User: The target is an addiction module protein from Streptomyces.

Target sequence: MPMDSVSRFLAALNPEDRRTVDAEPRDEQERLAAAWERELEADAELDTLDELSPAEAEAEAARRVLGRKDG

Starting antibody Fv, VH and VL: VH: QVQLVQSGAEVKKPGSSVKVSCKASGGTFSKYAIGWVRQAPGQGLEWMGVILPKSGRTDYPQRFQGRVTITADESTATAYMELRSLRSDDTAVYYCARNDRGAYSYGLLVYWGQGTLVTVSS VL: DIQMTQSPSSLSASVGDRVTITCRASDMVNHWVNWYQHKPGEAPKLLIYSAELLNTGVPSRFSGSGSGTDFTLTINNLQPEDFATYYCQQQYKKVVSFGGGTKVEIK

Predicted complex (target, then binder):
């Protein structure tokens, strides 16, 4: 079952970023996934049904953790 | 163990309504979105809408706006889908389904109910 | 709303074959495509999520690929239990939508 925090985090990443994170040691993957979950909790469910997709909110949080905004 | 158990099959007349229940067990009911999908005979899967049980917020495709109401009762861990003004082409198996991601990615349907056949005949 | 167009609508293949099913979105859906297997009398079963990720318990002969608008489900070494209808599904937009399905018949 995809209850694993790392698996959920990878699912939120586009394929290119997924490859980058897959190359990291497992403990680094877990650190990133934990940061991602904290980011989601801080932004809460009010954004889930906005004009952007609810799934895209997960992706936005994942990009923030990786530092991949506009830069 | 996440389990979704739906109410039994129903036979309805055109113009009436049907309310299908979906009782969830395993995990925190209010944390996860509950979606509804149907399949008419010989047809594909069709999304009917979703509820976020914590907030009670819903979203429905335009074709079902005004005819469908999805509700949830946290005290019984049960979601409901009511479809009104039934027509013969509403004959279908109706499924509830849940993600494992909370309110996010509510279209990721990991756990499924067993389905409820609703037959609409004159 | 986003339309998901699956191809082919049906196919026949032999045990051991490799089959490929395609799905095209009418607008950008990034990587937010899931694939489901549906057998008569059963609830649908999630196979692939986020374009390429295999759901727990799904045999590794199933794989997914794609991003943007064009997506593929591949079944390698087709088995008798793979007779089913397969659906792609986008969850990029608030309103979820499924493809029309691809029926895989095993000779």
């Amino acid at each position: 079952m995809p209850m694993d925090s790392v698996s959920r985090f990878l699912a939120a990443l586009n394929p290119e970023d997924r490859r980058t994170v897959d190359a990291e040691p497992r403990d680094e993957q877990e650190r990133l996934a934990a940061a991602w979950e904290r980011e989601l909790e801080a932004d809460a469910e009010l954004d889930t049904l906005d004009e952007l997709s609810p799934a895209e909110a997960e992706a936005e949080a994942a990009r923030r953790v990786l530092g991949r905004k506009d830069g | 163990q996440v389990q979704l158990v739906q109410s039994g099959a129903e036979v309805k007349k055109p113009g009436s309504s049907v309310k299908v229940s979906c009782k969830a067990s395993g995990g925190t009911f209010s944390k996860y979105a509950i979606g509804w999908v149907r399949q008419a005979p010989g047809q594909g899967l069709e999304w009917m809408g979703v509820i976020l049980p914590k907030s009670g917020r819903t979203d429905y495709p335009q074709r079902f706006q005004g005819r469908v109401t999805i509700t949830a009762d946290e005290s019984t861990a049960t979601a409901y889908m009511e479809l009104r003004s039934l027509r013969s082409d509403d004959t279908a198996v109706y499924y509830c389904a849940r993600n494992d991601r909370g309110a996010y990615s509510y279209g990721l349907l990991v756990y499924w109910g067993q389905g409820t056949l609703v037959t609409v005949s004159s | 709303d986003i339309q998901m167009t699956q191809s082919p609508s049906s196919l026949s293949a032999s045990v051991g074959d490799r089959v490929t099913i395609t799905c095209r979105a009418s607008d950008m859906v990034n990587h937010w495509v899931n694939w489901y297997q549906h057998k008569p009398g059963e609830a649908p079963k999630l196979l692939i999520y986020s374009a390429e990720l295999l759901n727990t318990g799904v045999p590794s002969r199933f794989s997914g690929s794609g991003s943007g608008t064009d997506f593929t489900l591949t079944i390698n070494n087709l088995q008798p239990e793979d007779f089913a209808t397969y659906y792609c599904q986008q969850q990029y937009k608030k309103v979820v939508s499924f493809g029309g399905g691809t029926k895989v018949e095993i000779k």

Advisor: All structures and outcomes here are computed predictions, assessed at the binding interface rather than measured.

User: Numbering each chain sequentially, what does VL N30K do in the first trial?

Advisor: Predicted binding is reduced. The edit puts a longer, positive side chain in CDR-L1, but neither version has a reliable pose, so no contacts can explain the loss. The starting design remains the baseline.

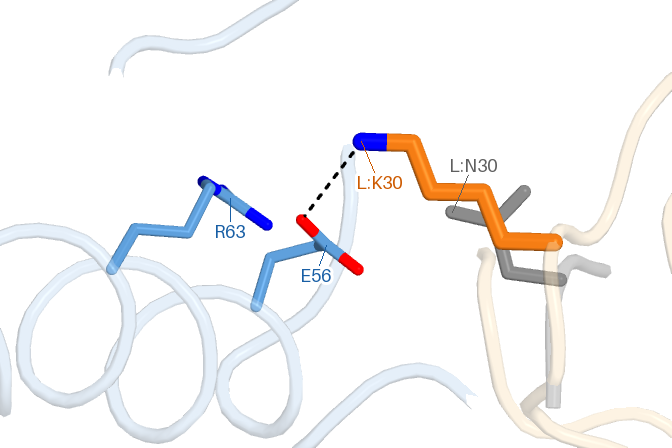
VL N30K near target Glu56 and Arg63, with the old side chain gray, the new one orange and target residues blue, as in every close-up. Only one of the repeated predictions is pictured each time, with dashes for its possible hydrogen bonds; the text counts only contacts that most of the models share.

User: What about VH R57K/R101Y?

Advisor: This is a predicted gain, and the pair enters the baseline. A credible pose now appears: Tyr101 in CDR-H3 packs against target Met3 and Arg8, while Lys57 in CDR-H2 only grazes target Asp47, Thr48 and Leu49. A neutral ring plausibly suits a methionine and an arginine better than another positive charge does, though neither edit can take sole credit.

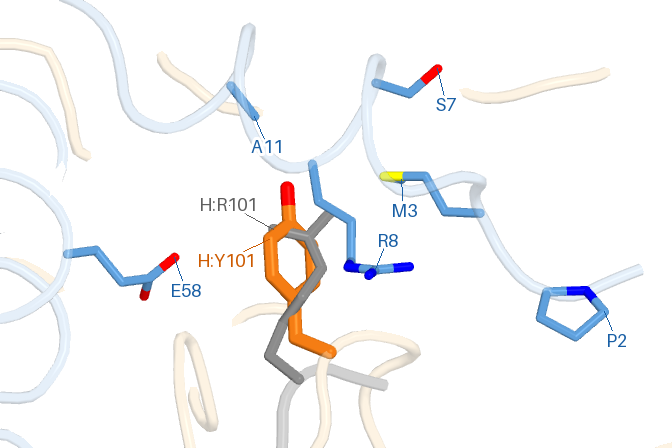
VH R101Y with target Met3, Arg8 and their neighbors.

User: How does VH S105Y fare?

Advisor: It brings a large predicted loss. Ser105 in CDR-H3 hydrogen-bonds to target Glu58 through both its backbone and its side chain. With tyrosine there is no dependable pose, perhaps because the ring cannot fit where the small hydroxyl sits. Serine stays.

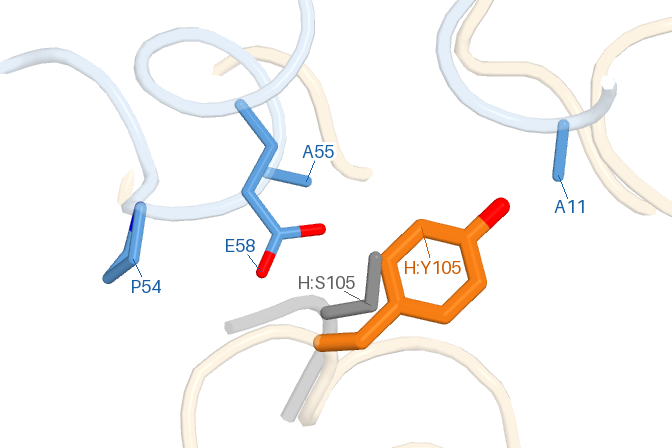
VH S105Y with target Pro54, Ala55 and Glu58.

User: And VL H31W?

Advisor: Predicted binding is improved, so Trp31 is carried forward. In CDR-L1, His31 hydrogen-bonds to the backbone of target Ala12 and Leu13 and packs on Leu13 and Asn14. Tryptophan bonds to the backbone of Ala11 instead, keeps that packing and adds Ala12 and Ala59. Its larger ring seems to span two target helices while still offering a hydrogen-bond donor.

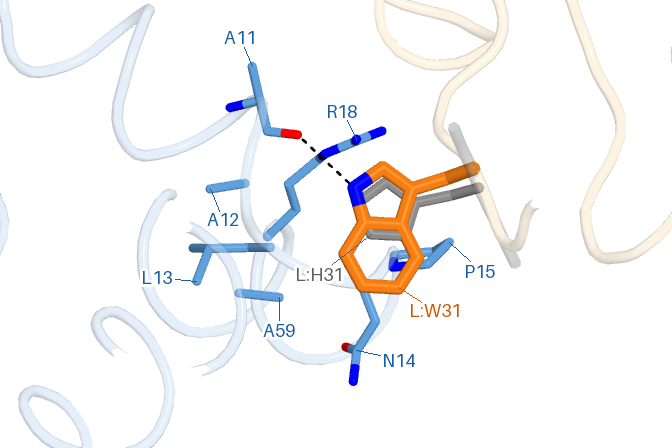
VL H31W with target Ala11 through Pro15 and Ala59.

User: What happens next door with VL W32Y?

Advisor: The edit is predicted to diminish binding sharply, and Trp32 stays. Tryptophan rests against target Ala12, Ala55 and Glu58. Tyrosine keeps only Ala55, adding a hydrogen bond to its backbone, and VH Leu108 loses target Met3. New contacts elsewhere, including a salt bridge from VL Lys93 to target Glu56, do not compensate. The smaller ring probably covers too little of this alanine-rich surface.

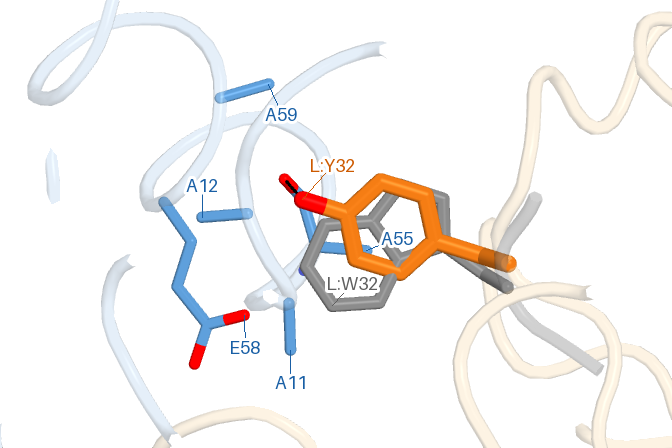
VL W32Y with target Ala12, Ala55 and Glu58.

User: What comes of VH Y101Q with VL E52D?

Advisor: Predicted binding is essentially unchanged, as is the baseline. Tyr101 at this point packs on target Met3, Arg8, Trp36 and Glu58 and hydrogen-bonds to the Arg8 backbone, whereas glutamine keeps only the Arg8 packing. In CDR-L2, Asp52 preserves the salt bridge that Glu52 makes with target Arg18. Elsewhere, VL Asn30 gains a hydrogen bond to target Glu56, and VL Lys94 leaves target Ser53. These changes may offset one another, but the contacts do not clearly show why losing the ring costs so little.

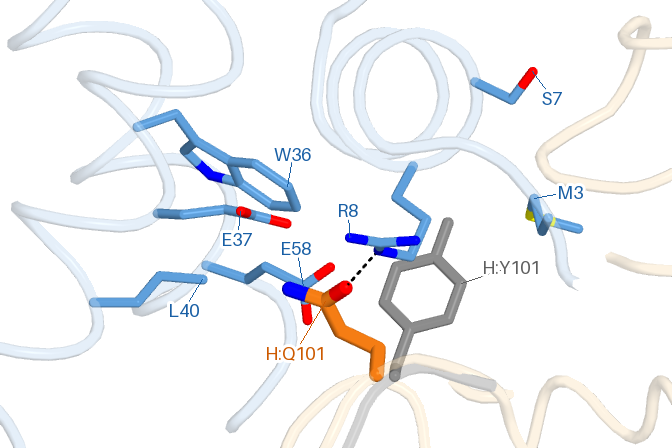
VH Y101Q with target Met3, Arg8, Trp36 and Glu58.

User: What does VL W31N do?

Advisor: Predicted binding is greatly reduced, so the baseline keeps tryptophan. Its hydrogen bond to the target Ala11 backbone and its packing on Ala12, Leu13, Asn14 and Ala59 give way to an uncertain pose. Asparagine can also donate hydrogen bonds, which suggests that ring surface is what is missing.

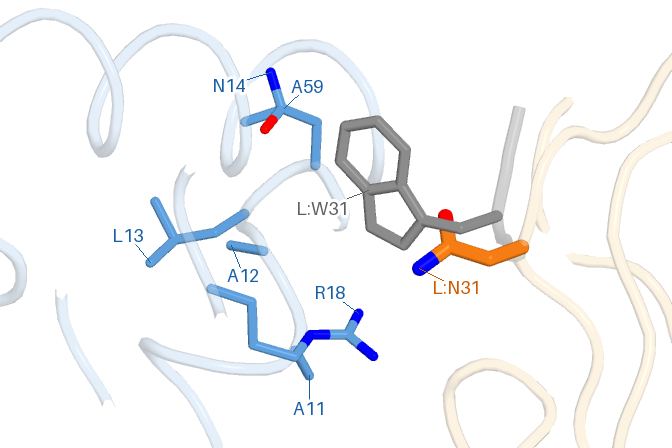
VL W31N with target Ala11 through Asn14 and Ala59.

User: And VH S105N together with VL W32F?

Advisor: The result is a large predicted loss, and neither edit is kept. Asn105 retains a side-chain hydrogen bond to target Glu58 and packs against it, but lacks the bond from its own backbone. Phe32 touches target Ala55 and gives up Ala12 and Glu58. That resembles the tyrosine result, although either edit could contribute.

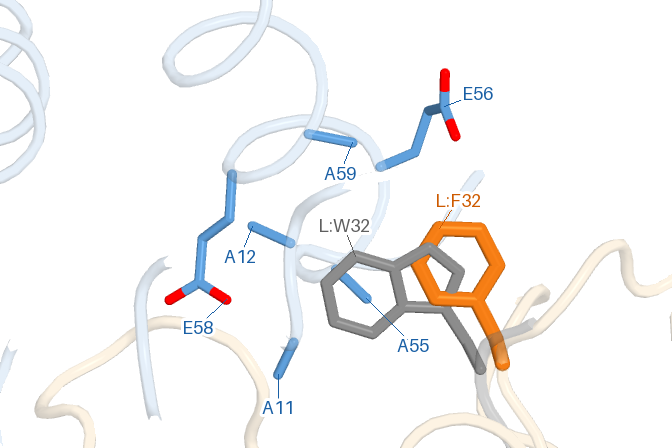
VL W32F with target Ala12, Ala55 and Glu58.

User: How about VL W32R?

Advisor: Predicted binding is again much reduced, leaving the baseline as it is. Arginine forms a salt bridge with target Glu58, packs on Ala55 and bonds to its backbone, but loses Ala12. VL Glu52 and Lys93 gain contacts, while VH Leu52 and VL Lys94 lose contacts with target Leu49, and VH Leu108 loses Met3. All three replacements for Trp32 miss Ala12, so reaching both helices appears to matter more than pairing charges.

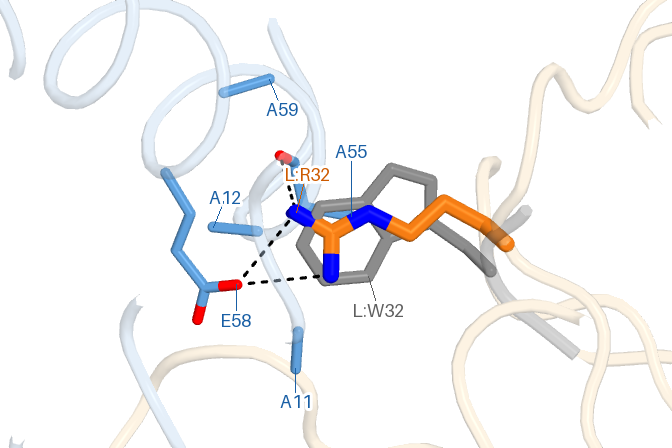
VL W32R with target Ala12, Ala55 and Glu58.

User: What is the effect of VH S105N with VL T56G?

Advisor: The pair is predicted to diminish binding and is dropped. Here Asn105 loses both of serine's hydrogen bonds to target Glu58 and rests on Ala55. In CDR-L2, Thr56 only brushes target Met1, and glycine makes no lasting contact. VL Trp32 trades its packing on target Glu58 for a hydrogen bond to Glu56, and VL Lys94 loses Ser53. The weakened hold on Glu58 is a likely cause, though this trial does not isolate it.

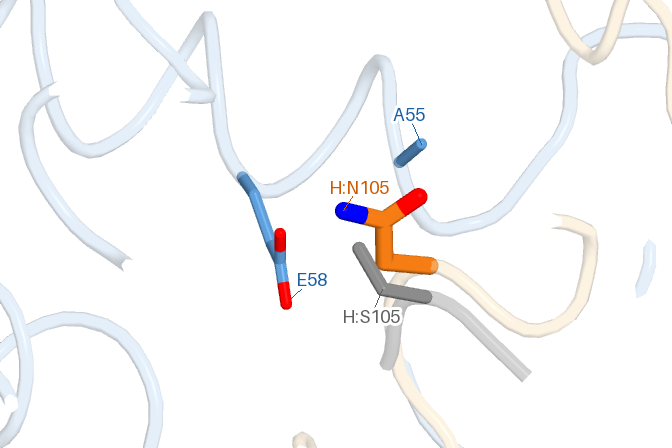
VH S105N with target Ala55 and Glu58.

User: What about VL W31G/E52S?

Advisor: A large predicted loss follows, and the baseline stands. Glycine removes the ring that lies over target Ala12 through Asn14, and serine removes the charge that pairs with target Arg18. No reliable pose remains. Losing Trp31 alone is very costly in the asparagine trial, so this says little about Glu52 itself.

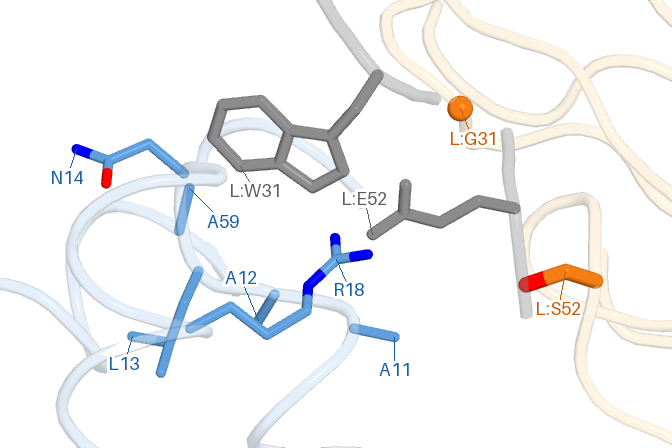
VL W31G/E52S with target Ala11 through Asn14, Arg18 and Ala59.

User: How do VH L108K and VL T56Y fare together?

Advisor: Predicted binding is reduced, so both are set aside. Lys108 in CDR-H3 packs on target Met3 as leucine does, and Tyr56 turns a glancing contact with target Met1 into packing. However, VH Asp100 loses its hydrogen bond to the Met3 backbone. A charge beside the nonpolar methionine may be unfavorable, or the added ring may shift the target's N-terminus.

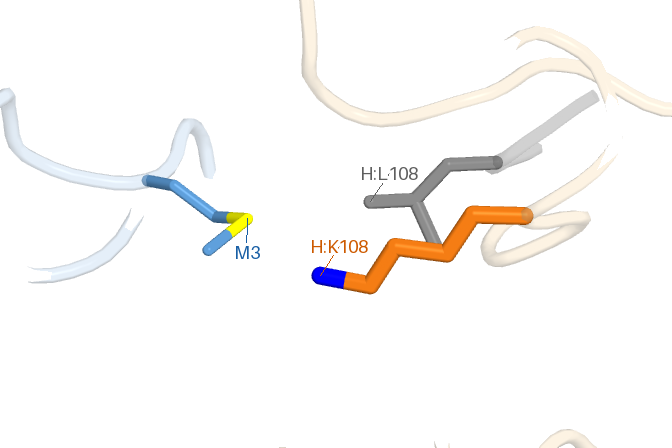
VH L108K with target Met3.

User: And VH S105F with VL Y49E?

Advisor: They are predicted to diminish binding greatly, and neither is retained. Phenylalanine removes the hydroxyl that bonds to target Glu58. Glutamate puts a charge in place of a framework tyrosine that packs on target Met3 and Ala11, both nonpolar. The pose becomes uncertain, as with S105Y alone, so the share due to Y49E is unknown.

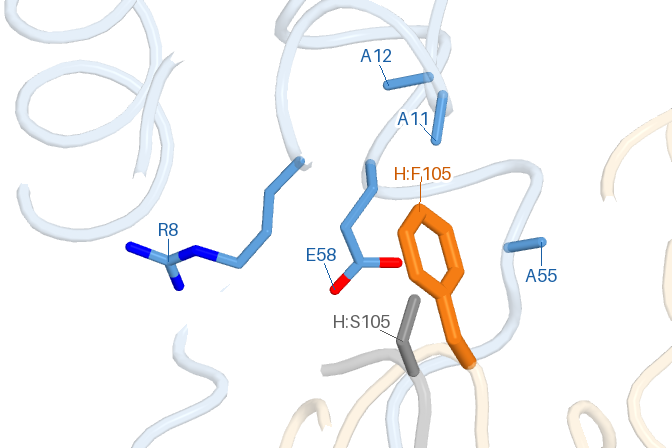
VH S105F with target Ala55, Glu58 and nearby residues.

User: What does VL S50I do?

Advisor: It causes a large predicted loss, and Ser50 stays. This CDR-L2 serine packs on target Ala11 and hydrogen-bonds to its backbone, while its own backbone bonds to target Arg18. Isoleucine yields no trustworthy pose. Its branched side chain lacks a hydroxyl and probably crowds the helix.

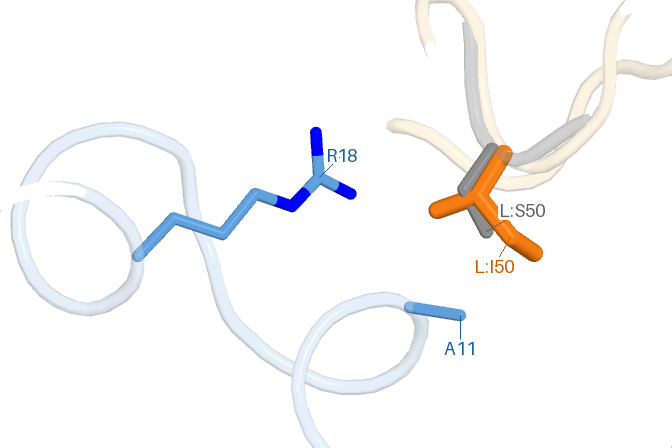
VL S50I laid onto the baseline's pose, with target Ala11 and Arg18.

User: What about VL Y92L/K94R?

Advisor: These CDR-L3 edits are predicted to boost binding and join the baseline. Leu92 keeps the hydrogen bond from its backbone to target Ser53 but drops tyrosine's packing on Glu56. Like lysine, Arg94 packs on target Leu49 and bonds to its backbone, though it no longer packs on Ser53. VH Asp59 newly touches Leu49. A better fit around that leucine is possible, but the contacts neither explain the gain well nor single out one edit.

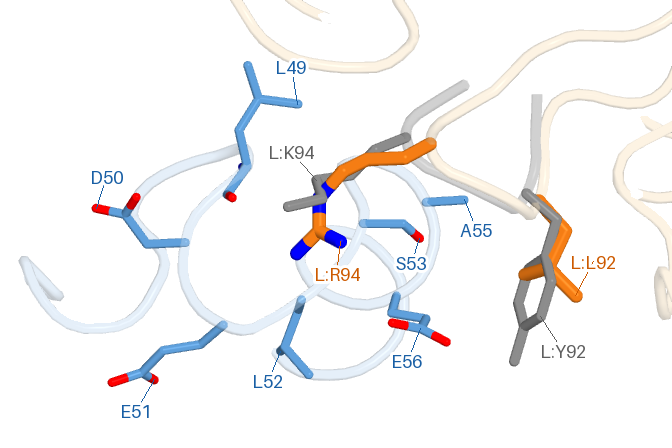
VL Y92L/K94R with target Leu49, Ser53 and Glu56.

User: Which design is best overall, and what does this target want from a binder?

Advisor: The best carries VH R57K/R101Y and VL H31W/Y92L/K94R. It shows a large predicted gain over the start, with moderate confidence in the modelled interface.

Final sequences: VH: QVQLVQSGAEVKKPGSSVKVSCKASGGTFSKYAIGWVRQAPGQGLEWMGVILPKSGKTDYPQRFQGRVTITADESTATAYMELRSLRSDDTAVYYCARNDYGAYSYGLLVYWGQGTLVTVSS VL: DIQMTQSPSSLSASVGDRVTITCRASDMVNWWVNWYQHKPGEAPKLLIYSAELLNTGVPSRFSGSGSGTDFTLTINNLQPEDFATYYCQQQLKRVVSFGGGTKVEIK

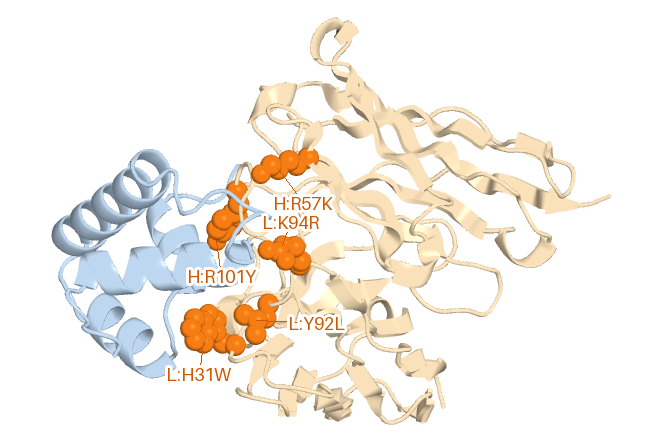
The final complex, with the target pale blue, the binder pale orange and side chains that differ from the start as orange spheres.

The predictions favor tryptophan at both VL 31 and VL 32, covering the alanine-rich surface formed by target Ala12, Ala55 and Ala59. Beside those rings they favor small hydroxyl side chains: VH Ser105 bonding to target Glu58, and VL Ser50 bonding to the backbone of target Ala11.

Around this core, VL Tyr49 and VH Leu108 give target Met3 nonpolar partners. VH Tyr101 lies against target Arg8 and Trp36, although glutamine is tolerated there alongside VL E52D. VL Glu52 pairs with target Arg18 and Arg19, and VH Lys57 with target Asp50, while VL Leu92 and Arg94 hold the target loop from Leu49 to Ser53. VH Tyr104 and Tyr106 pack around target Pro54, but no trial tests them.

The predictions argue against shrinking either tryptophan, putting bulk in place of either serine, or giving up broad ring packing for a salt bridge.